# Fitting a nanobody to a DUF4258 domain-containing protein

How does a binder cover a surface that is both oily and charged? This site on a DUF4258 domain-containing protein from Terriglobia mixes aromatic rings with arginines, histidines and acidic side chains. Burying the rings is generally favorable, but burying a charge costs energy unless a partner replaces the displaced water.

All structures and changes in binding described here come from computation rather than experiment.

Target sequence: MNRRLSKQEAQKLLRYCAENGVVEPHPHFLSALRDDGLDLLDAMPVLKSGIVYDEPEFDVRFRQWRYKVEGKESGGRWLMIVFTFRADDETLLITAYLKAAGGRRG

Starting nanobody: QVQLVESGGGLVQAGGSLRLSCAASGSGIIIQNMGWYRQAPGKQRDFLAVIDYEGDTIYADSVKGRFTISRDNAKNTAYLQMNSLKVEDTAVYYCAAVARDDPNKAYWGQGTQVTVSS

Predicted structure:
């Protein structure tokens, strides 16, 4: 999908993909979670209930728009997930990292 | 390994045109994707256009019809033709590139200033 979604559209579509569509984790995403002692199940609450604060960025490597969602993973730590959409019902999870604090600051 | 050198920036009046160049250096390297971004002070970096080795292009909506990306594969060089320039186009313009043999790494130029005066 080469269309730029708004922050609100990306947040809503991600939730739809997690509940009703396809969630495809990239191997790098899984490796990043594992390095922090997490797995995909720990990340699912962020996909279903997280918030997209940042504007989308175009990734020249994959030639597609990417988005960031953040929220608390199953263990209560703040997790940022970078993702894109392959279709209207399919998200590709690209990478993740833990944050010291959640929410928009400033 | 890959170094990108942008050129062609400068001062231009609104309504004018400017052509940017981005040359990728590196022996025996095929550049798969080449793109242009810009960043004005205090703003997030904006995507403008990207072109792959086969010539397929993607443009940001904000520059469609005014900006044209092209490339010369023999020279590993991408170009950005900017027409009908507006004061709002004032920014530092950055080239980005991805080598075919290392598709997970993006190389960035140091940027070239474009200033559009009214």
């Amino acid at each position: 999908m080469n269309r730029r979604l708004s922050k609100q559209e990306a947040q809503k579509l991600l939730r739809y993909c997690a509940e009703n569509g396809v969630v495809e984790p990239h191997p790098h995403f899984l490796s990043a979670l594992r390095d922090d002692g997490l797995d995909l199940l720990d990340a699912m609450p962020v996909l279903k209930s997280g918030i997209v604060y940042d504007e989308p960025e175009f990734d020249v490597r994959f030639r597609q728009w990417r988005y960031k969602v953040e929220g608390k993973e199953s263990g209560g730590r703040w997790l940022m997930i970078v993702f894109t959409f392959r279709a209207d019902d399919e998200t590709l999870l690209i990478t993740a990292y833990l944050k010291a604090a959640g929410g928009r600051r400033g | 390994q890959v170094q990108l050198v942008e050129s062609g920036g400068g001062l231009v009046q609104a309504g004018g045109s400017l052509r940017l160049s981005c040359a990728a250096s590196g022996s025996g390297i095929i550049i798969q994707n080449m793109g242009w971004y810009r960043q004005a002070p205090g703003k997030q970096r904006d995507f403008l256009a990207v072109i792959d080795y086969e010539g397929d292009t993607i443009y940001a909506d904000s520059v469609k019809g005014r900006f044209t990306i092209s490339r010369d594969n023999a020279k590993n060089t991408a170009y950005l033709q900017m027409n009908s320039l507006k004061v709002e186009d004032t920014a530092v313009y950055y080239c980005a590139a991805v080598a075919r043999d290392d598709p997970n790494k993006a190389y960035w130029g140091q940027g070239t200033q474009v200033t559009v005066s009214s």

Numbering runs sequentially along each chain rather than by an antibody scheme, and residues belong to the nanobody unless labelled as the target's.

At the start, N33 in CDR1 hydrogen-bonds to the backbone of target V60, and framework Y37 to that of target F58 and V60. Framework F47 rests against target F58 and W65. CDR2 meets target F58 and R63, while CDR3 meets target V60 and R61.

Each design applies swaps to the template, meaning the best sequence so far. Swaps carry forward only when their design becomes the new template.

## T57P, N104D and A106E

T57 in CDR2 grazes target R63. In CDR3, N104 makes a backbone hydrogen bond with target R61, which A106 also touches.

The result is a predicted gain, and this design becomes the template. E106 forms salt bridges with target R61 and R66, despite lying near the acidic target D59. D104 adds a hydrogen bond to target H26, while P57 has no stable contact. The new charge pairing probably helps, though the swaps are not tested separately.

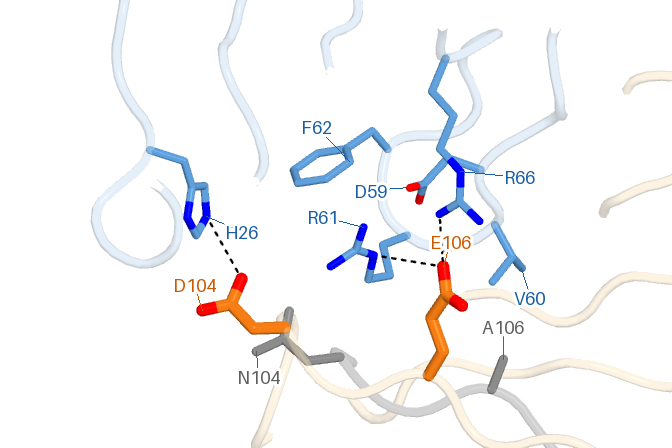
A106E and N104D near target H26, D59, R61 and R66, with old side chains gray, new ones orange and target residues blue. Each close-up shows one of several predicted models, with close polar atoms joined by dashes; the text counts only contacts that most of the models share.

## G28N, D52E, P57T and E106A

G28 in CDR1 and P57 make no lasting contact. D52 in CDR2 forms a salt bridge with target R63, as E106 does with target R61 and R66.

A large predicted loss follows, and the nanobody cannot be placed reliably. Alanine cannot make salt bridges, and the longer acid at 52 may fit poorly.

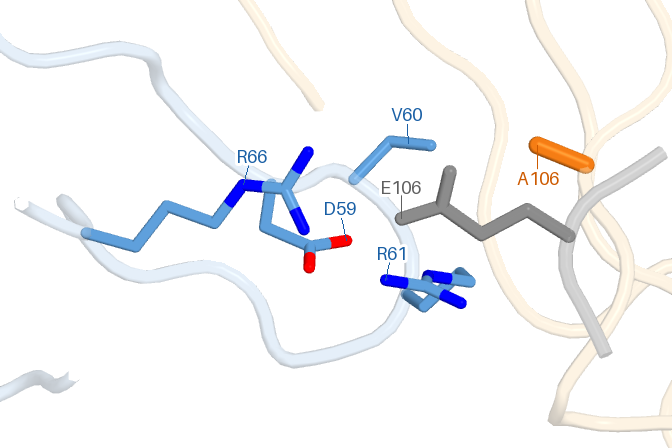
E106A beside target D59, V60, R61 and R66.

## I51P, V98F and E106K

I51 in CDR2 brushes target R63, V98 in CDR3 leans on target R61, and E106 pairs with target R61 and R66.

Together these bring a large predicted loss, with no trustworthy binding arrangement. Lysine may repel the arginines, proline may distort its strand, and phenylalanine may lack room.

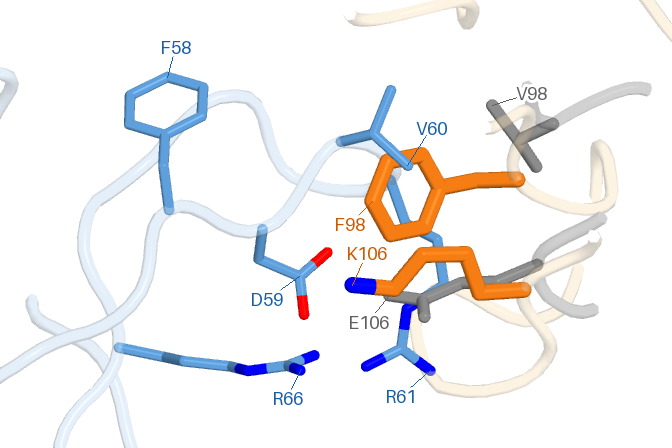
E106K and V98F overlaid on the earlier pose, near target D59, V60, R61 and R66.

## V50W, I51E and I58H

In CDR2, V50 and I58 lie against target F58 and R63, while I51 only skims that arginine.

The predicted loss is large, and the complex is too uncertain to read contacts from. Bulkier or more polar side chains plausibly disrupt the packing around target F58.

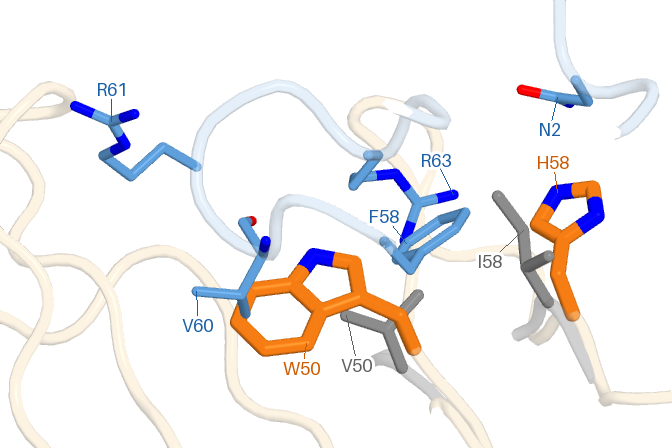
V50W and I58H overlaid on the earlier pose, near target N2, F58 and R63.

## G35P, I58E, A96N and D104P

G35 in CDR1 and A96 in CDR3 lightly touch target V60. I58 covers target F58 and R63, and D104 hydrogen-bonds to target H26 and R61.

This design suffers a large predicted loss and finds no convincing position. The prolines may strain the backbone, while the other swaps put polar groups beside hydrophobic surface.

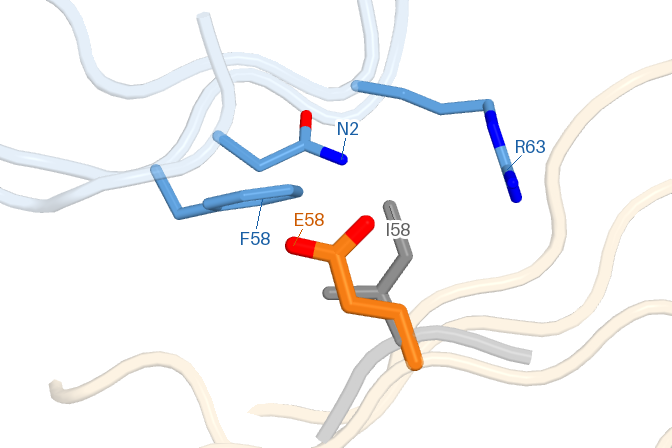
I58E overlaid on the earlier pose, near target N2, F58 and R63.

## R100E

This swap reverses the charge of a CDR3 residue with no persistent target contact.

Predicted binding is essentially unchanged. E100 finds no partner either, which likely explains the indifference. Elsewhere, the salt bridge from D52 to target R63 drops out at no evident cost.

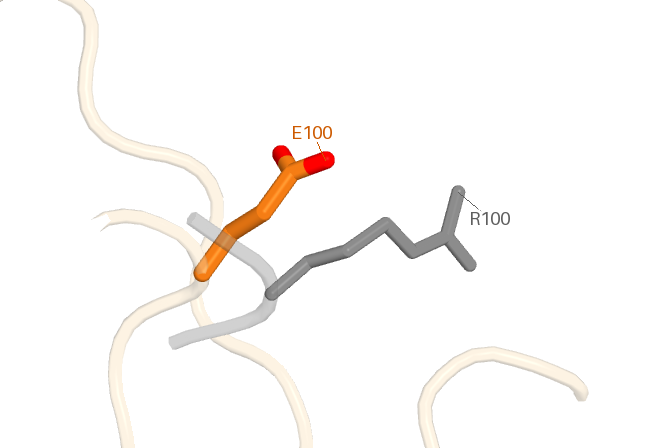
R100E, with no target residue close enough to draw.

## D52Y

D52 sits against target R63 and pairs with its charge.

Tyrosine alone causes a large predicted loss, leaving no dependable model of the complex. It removes the charge and adds a ring that may be too big for this spot.

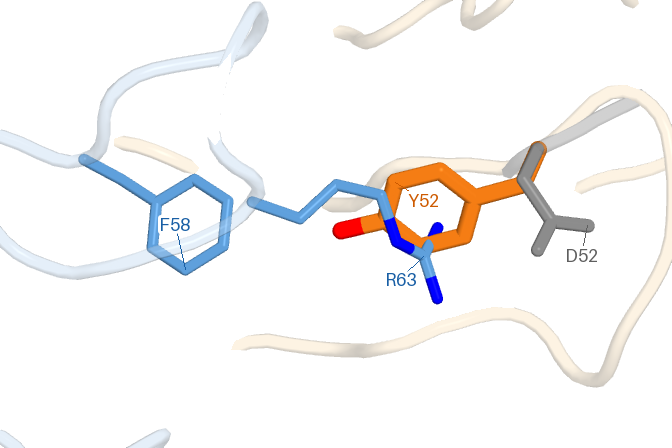
D52Y overlaid on the earlier pose, beside target F58 and R63.

## I51V, I58L, A97L and E106D

I51 grazes target R63, and A97 in CDR3 grazes target V60. I58 contacts target F58 and R63, while E106 bridges to target R61 and R66.

The outcome is a predicted loss. V51 still grazes target R63, L58 trades target F58 for target N2, and L97 has no stable contact. D106 touches target R61 but forms no salt bridge. Aspartate may be too short, although the other swaps could contribute.

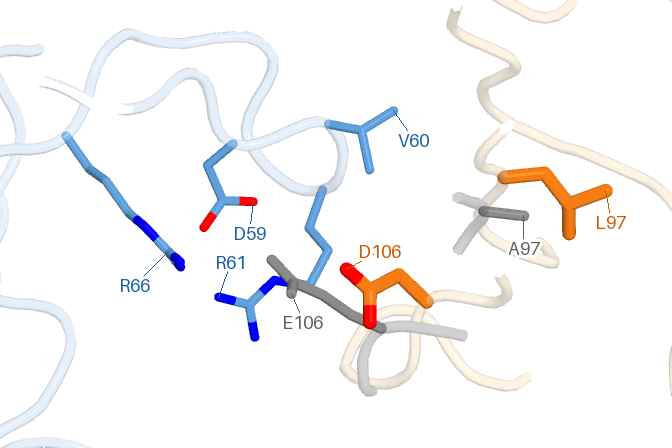
E106D and A97L near target D59, V60, R61 and R66.

## D52I, A96L and P103F

D52 pairs with target R63. In CDR3, A96 just reaches target V60, and P103 just reaches target R61.

These hydrophobic swaps give a large predicted loss and no reliable placement. Losing the acid and crowding the interface are both plausible causes.

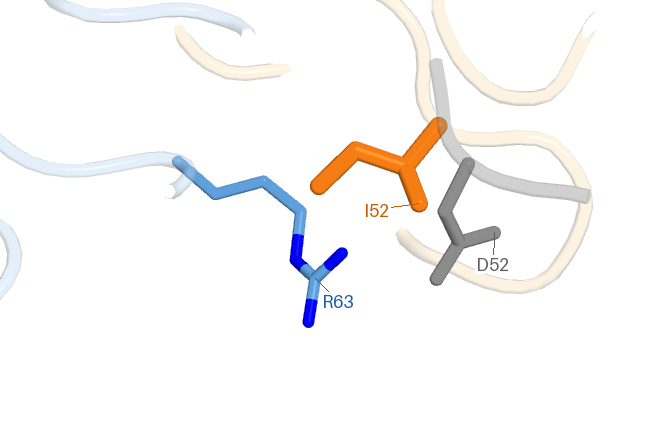
D52I beside target R63.

## I51V, D52F, A96I and V98I

I51 brushes target R63, the salt-bridge partner of D52. A96 skims target V60, and V98 rests on target R61.

The prediction is a large loss, with the binding geometry unresolved. A ring at 52 echoes D52Y and might suffice to explain it, though extra bulk in CDR3 may also matter.

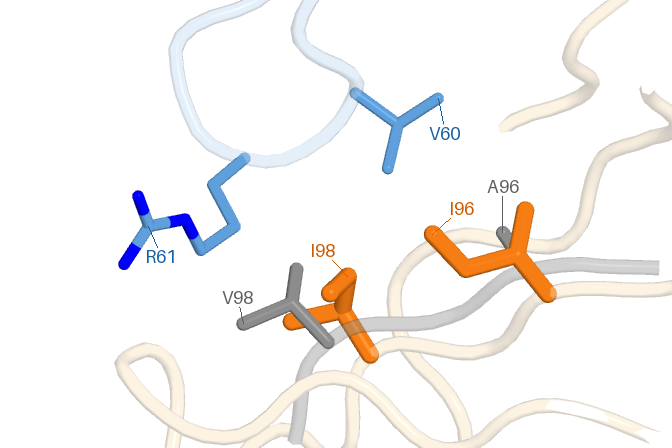
V98I and A96I beside target V60 and R61.

## D52S

A small, neutral side chain replaces the aspartate paired with target R63.

This yields a predicted loss. S52 hardly reaches the arginine, and D56 loses its own salt bridge to it, although framework Q44 gains contact with target E55. Since tyrosine fares worse, both charge and fit probably matter at 52.

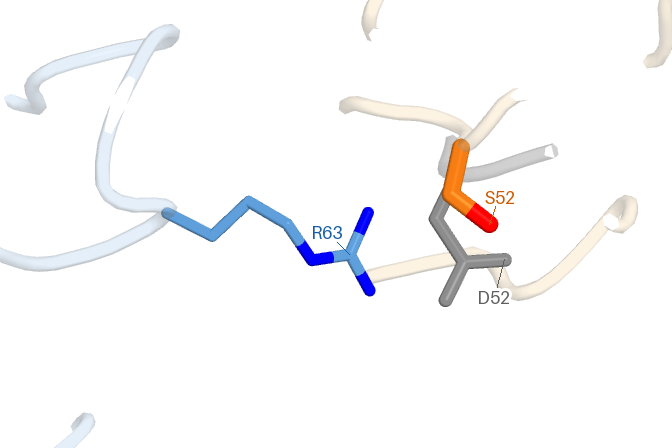
D52S beside target R63.

## I58L

I58 lies against target F58 and R63, and leucine offers the same volume with different branching.

Predicted binding holds about level. L58 keeps contact only with target R63, and D52 and D56 lose their salt bridges to that residue. Those bridges thus appear dispensable here, so they may not fully explain the preference for aspartate at 52.

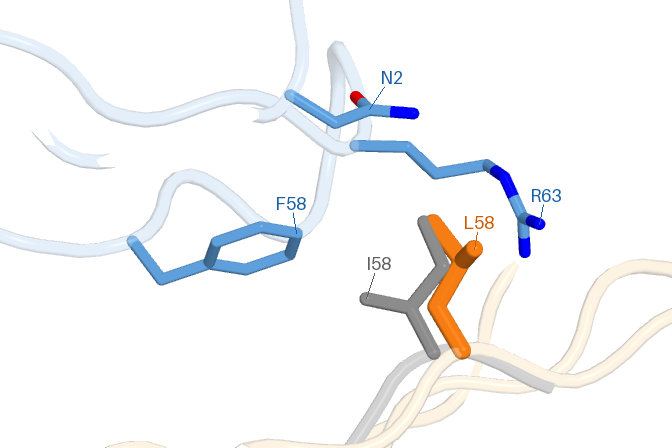
I58L near target N2, F58 and R63.

## V50F, D52Q and E106D

V50 touches target F58 and R63. D52 pairs with target R63, and E106 with target R61 and R66.

A large predicted loss results, without a credible docked arrangement. Enlarging 50, neutralizing 52 and shortening 106 could each spoil the fit.

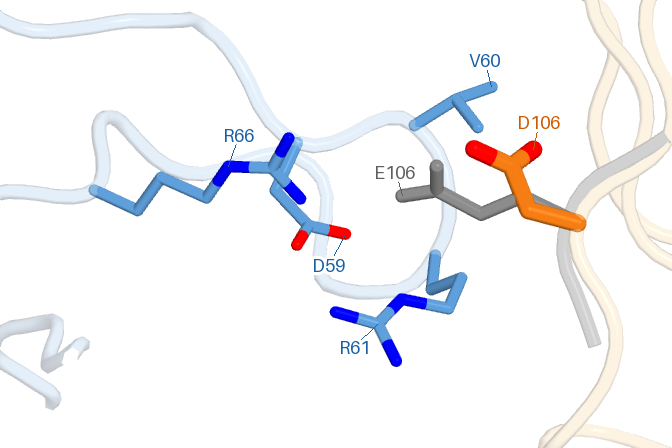
E106D overlaid on the earlier pose, near target D59, V60, R61 and R66.

## Q32E, V98G, R100E and D101E

V98 leans on target R61. Q32 in CDR1 has no steady partner on the target, nor do R100 and D101 in CDR3.

The combination delivers a predicted gain and becomes the template. E101 forms a salt bridge with target R86, lies against target F62, and makes backbone hydrogen bonds with target H26 and R61. G98 and E100 touch the target only lightly, and E32 has no stable contact. Q44, A96 and P103 settle against target E55, V60 and H26 respectively, while E106 leaves target V60.

Glycine may let the loop rearrange so that a longer acid reaches target R86, but no swap can be credited alone.

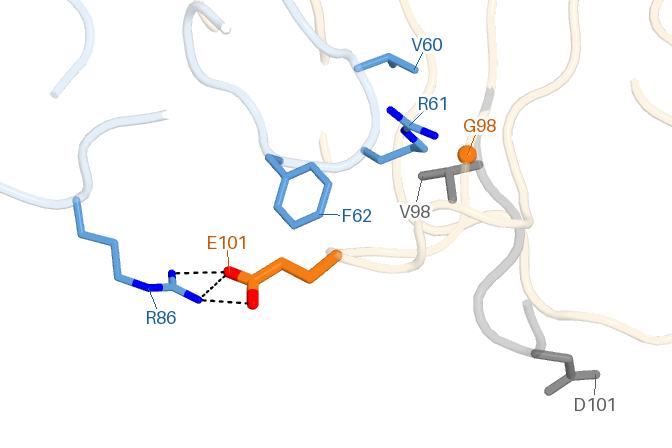
D101E and V98G near target V60, R61, F62 and R86, with the old binder overlaid on the new pose.

## K105N

K105 in CDR3 makes only glancing contact with target R61.

Asparagine brings a predicted gain, making this design the template. N105 is just as peripheral, and I58 loses contact with target F58, so these contacts do not explain the result. Removing a positive charge near an arginine-rich surface may help.

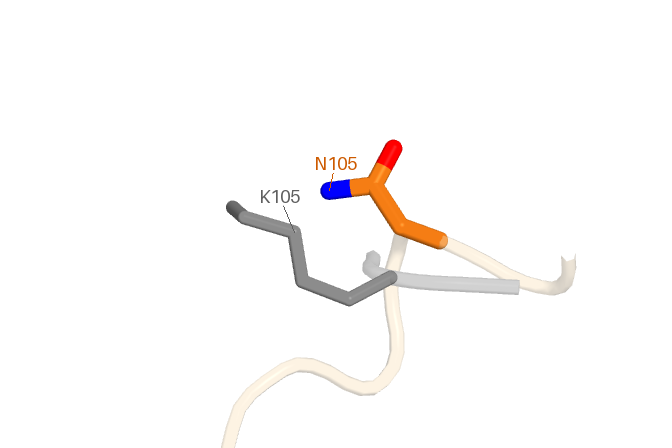
K105N, with no target residue close enough to draw.

## M34Y, D56E, A97L and A99W

M34 in CDR1 and A97 graze target V60, and A99 in CDR3 grazes target R61. D56 in CDR2 makes a backbone hydrogen bond with target R63.

The design shows a large predicted loss and cannot be positioned with confidence. Every swap adds bulk, which may disturb the nanobody's own packing or loop shapes.

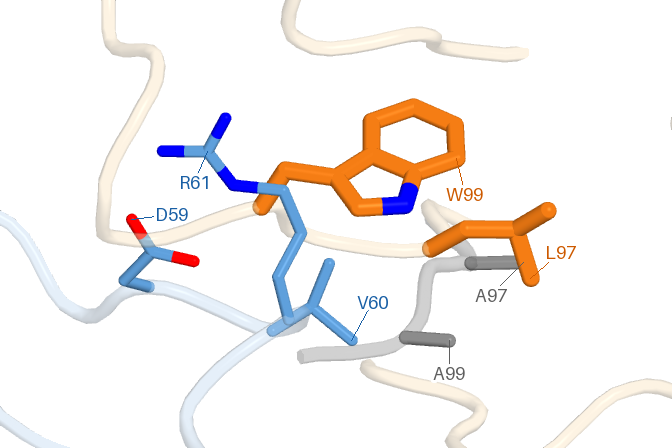
A99W and A97L overlaid on the earlier pose, near target D59, V60 and R61.

## D56N, A97V, D102Y and E106R

D56 has its backbone hydrogen bond with target R63, A97 skims target V60, and D102 in CDR3 skims target R61. E106 touches target R61 and pairs with target R66.

Here the predicted loss is large, and the new contacts are uncertain. Removing acids while adding an arginine likely makes a poor electrostatic match for this site.

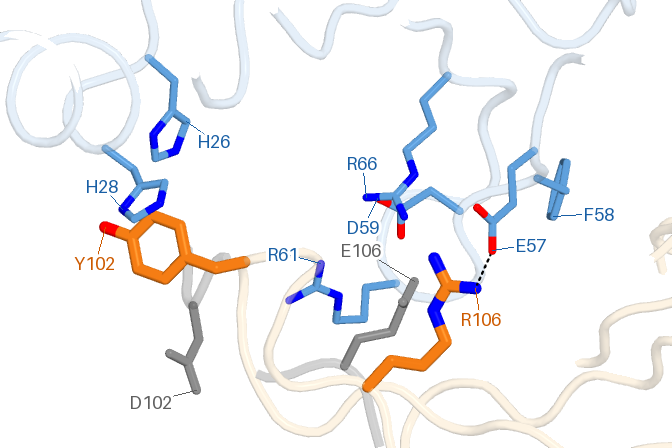
E106R and D102Y near target H26, H28, D59, R61 and R66.

## E100W

In the current template's model, E100 takes a role seen earlier for E101. It pairs with target R86, rests on target F62 and bonds backbone to backbone with target R61.

Tryptophan produces a predicted loss. It preserves the packing and backbone bond but not the salt bridge, suggesting that the charge matters. R100E was neutral in an earlier template, probably because that position then had no partner.

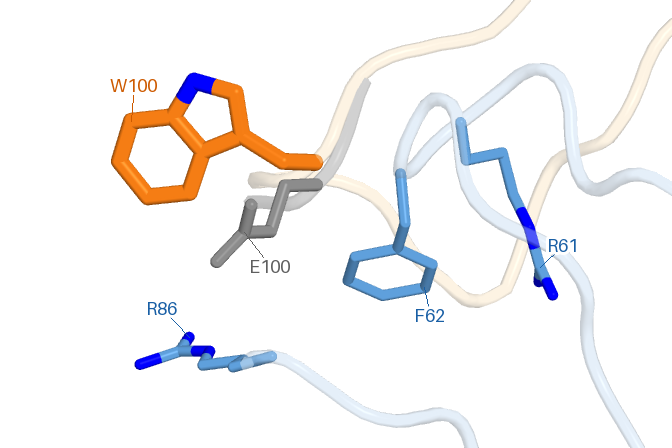
E100W beside target R61, F62 and R86.

## I51L, I58K, E100S and P103L

I51 brushes target R63, and I58 lies against it. E100 engages target R61, F62 and R86. P103 nestles against target H26, H28 and F62, with a backbone hydrogen bond to target R61.

These swaps lead to a large predicted loss, with no well-defined complex. Lysine may repel target R63, serine cannot form a salt bridge, and leucine may loosen the bend that proline holds.

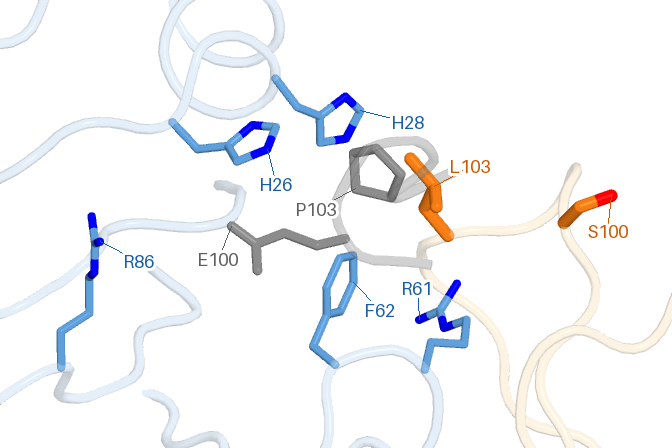
P103L and E100S near target H26, H28, R61, F62 and R86.

## What this target wants from a binder

The best design overall is the template reached with K105N. It carries Q32E, T57P, V98G, R100E, D101E, N104D, K105N and A106E. Its predicted gain over the start is large, and its interface is modelled with moderate confidence.

Final nanobody: QVQLVESGGGLVQAGGSLRLSCAASGSGIIIENMGWYRQAPGKQRDFLAVIDYEGDPIYADSVKGRFTISRDNAKNTAYLQMNSLKVEDTAVYYCAAGAEEDPDNEYWGQGTQVTVSS

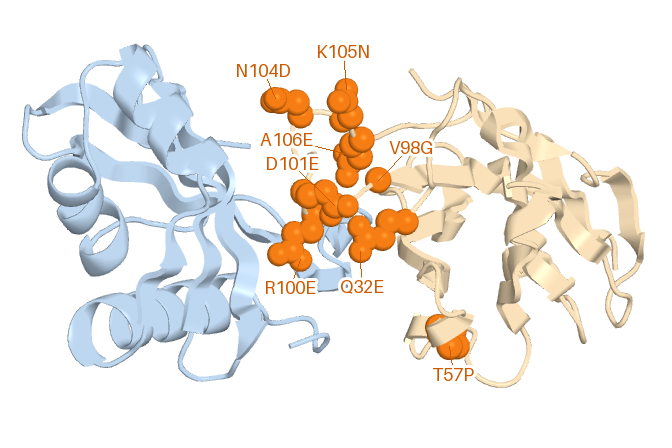
The whole final complex, with the target pale blue, the binder pale orange and side chains that differ from the start as orange spheres.

The predictions favor a compact core around target F58 and V60. N33 and Y37 hydrogen-bond to the target backbone and F47 supplies aromatic packing, though none of these is varied. V50 and A96 provide modest hydrophobic side chains, and position 58 accepts isoleucine or leucine beside target R63.

Around that core, they favor acids facing arginines: aspartate at 52 by target R63, glutamate at 106 for target R66, and glutamate at 100 or 101 for target R86. In the best design, CDR3 also sets P103 against target H26, H28 and F62, hydrogen-bonds to target H28 through D104, and has a neutral residue at 105.

They disfavor replacing D52 or giving up the acid paired with target R86. Added positive charge, extra bulk in the core, a shorter acid at 106 and prolines at 35, 51 or 104 also accompany predicted losses, though only in combination with other swaps.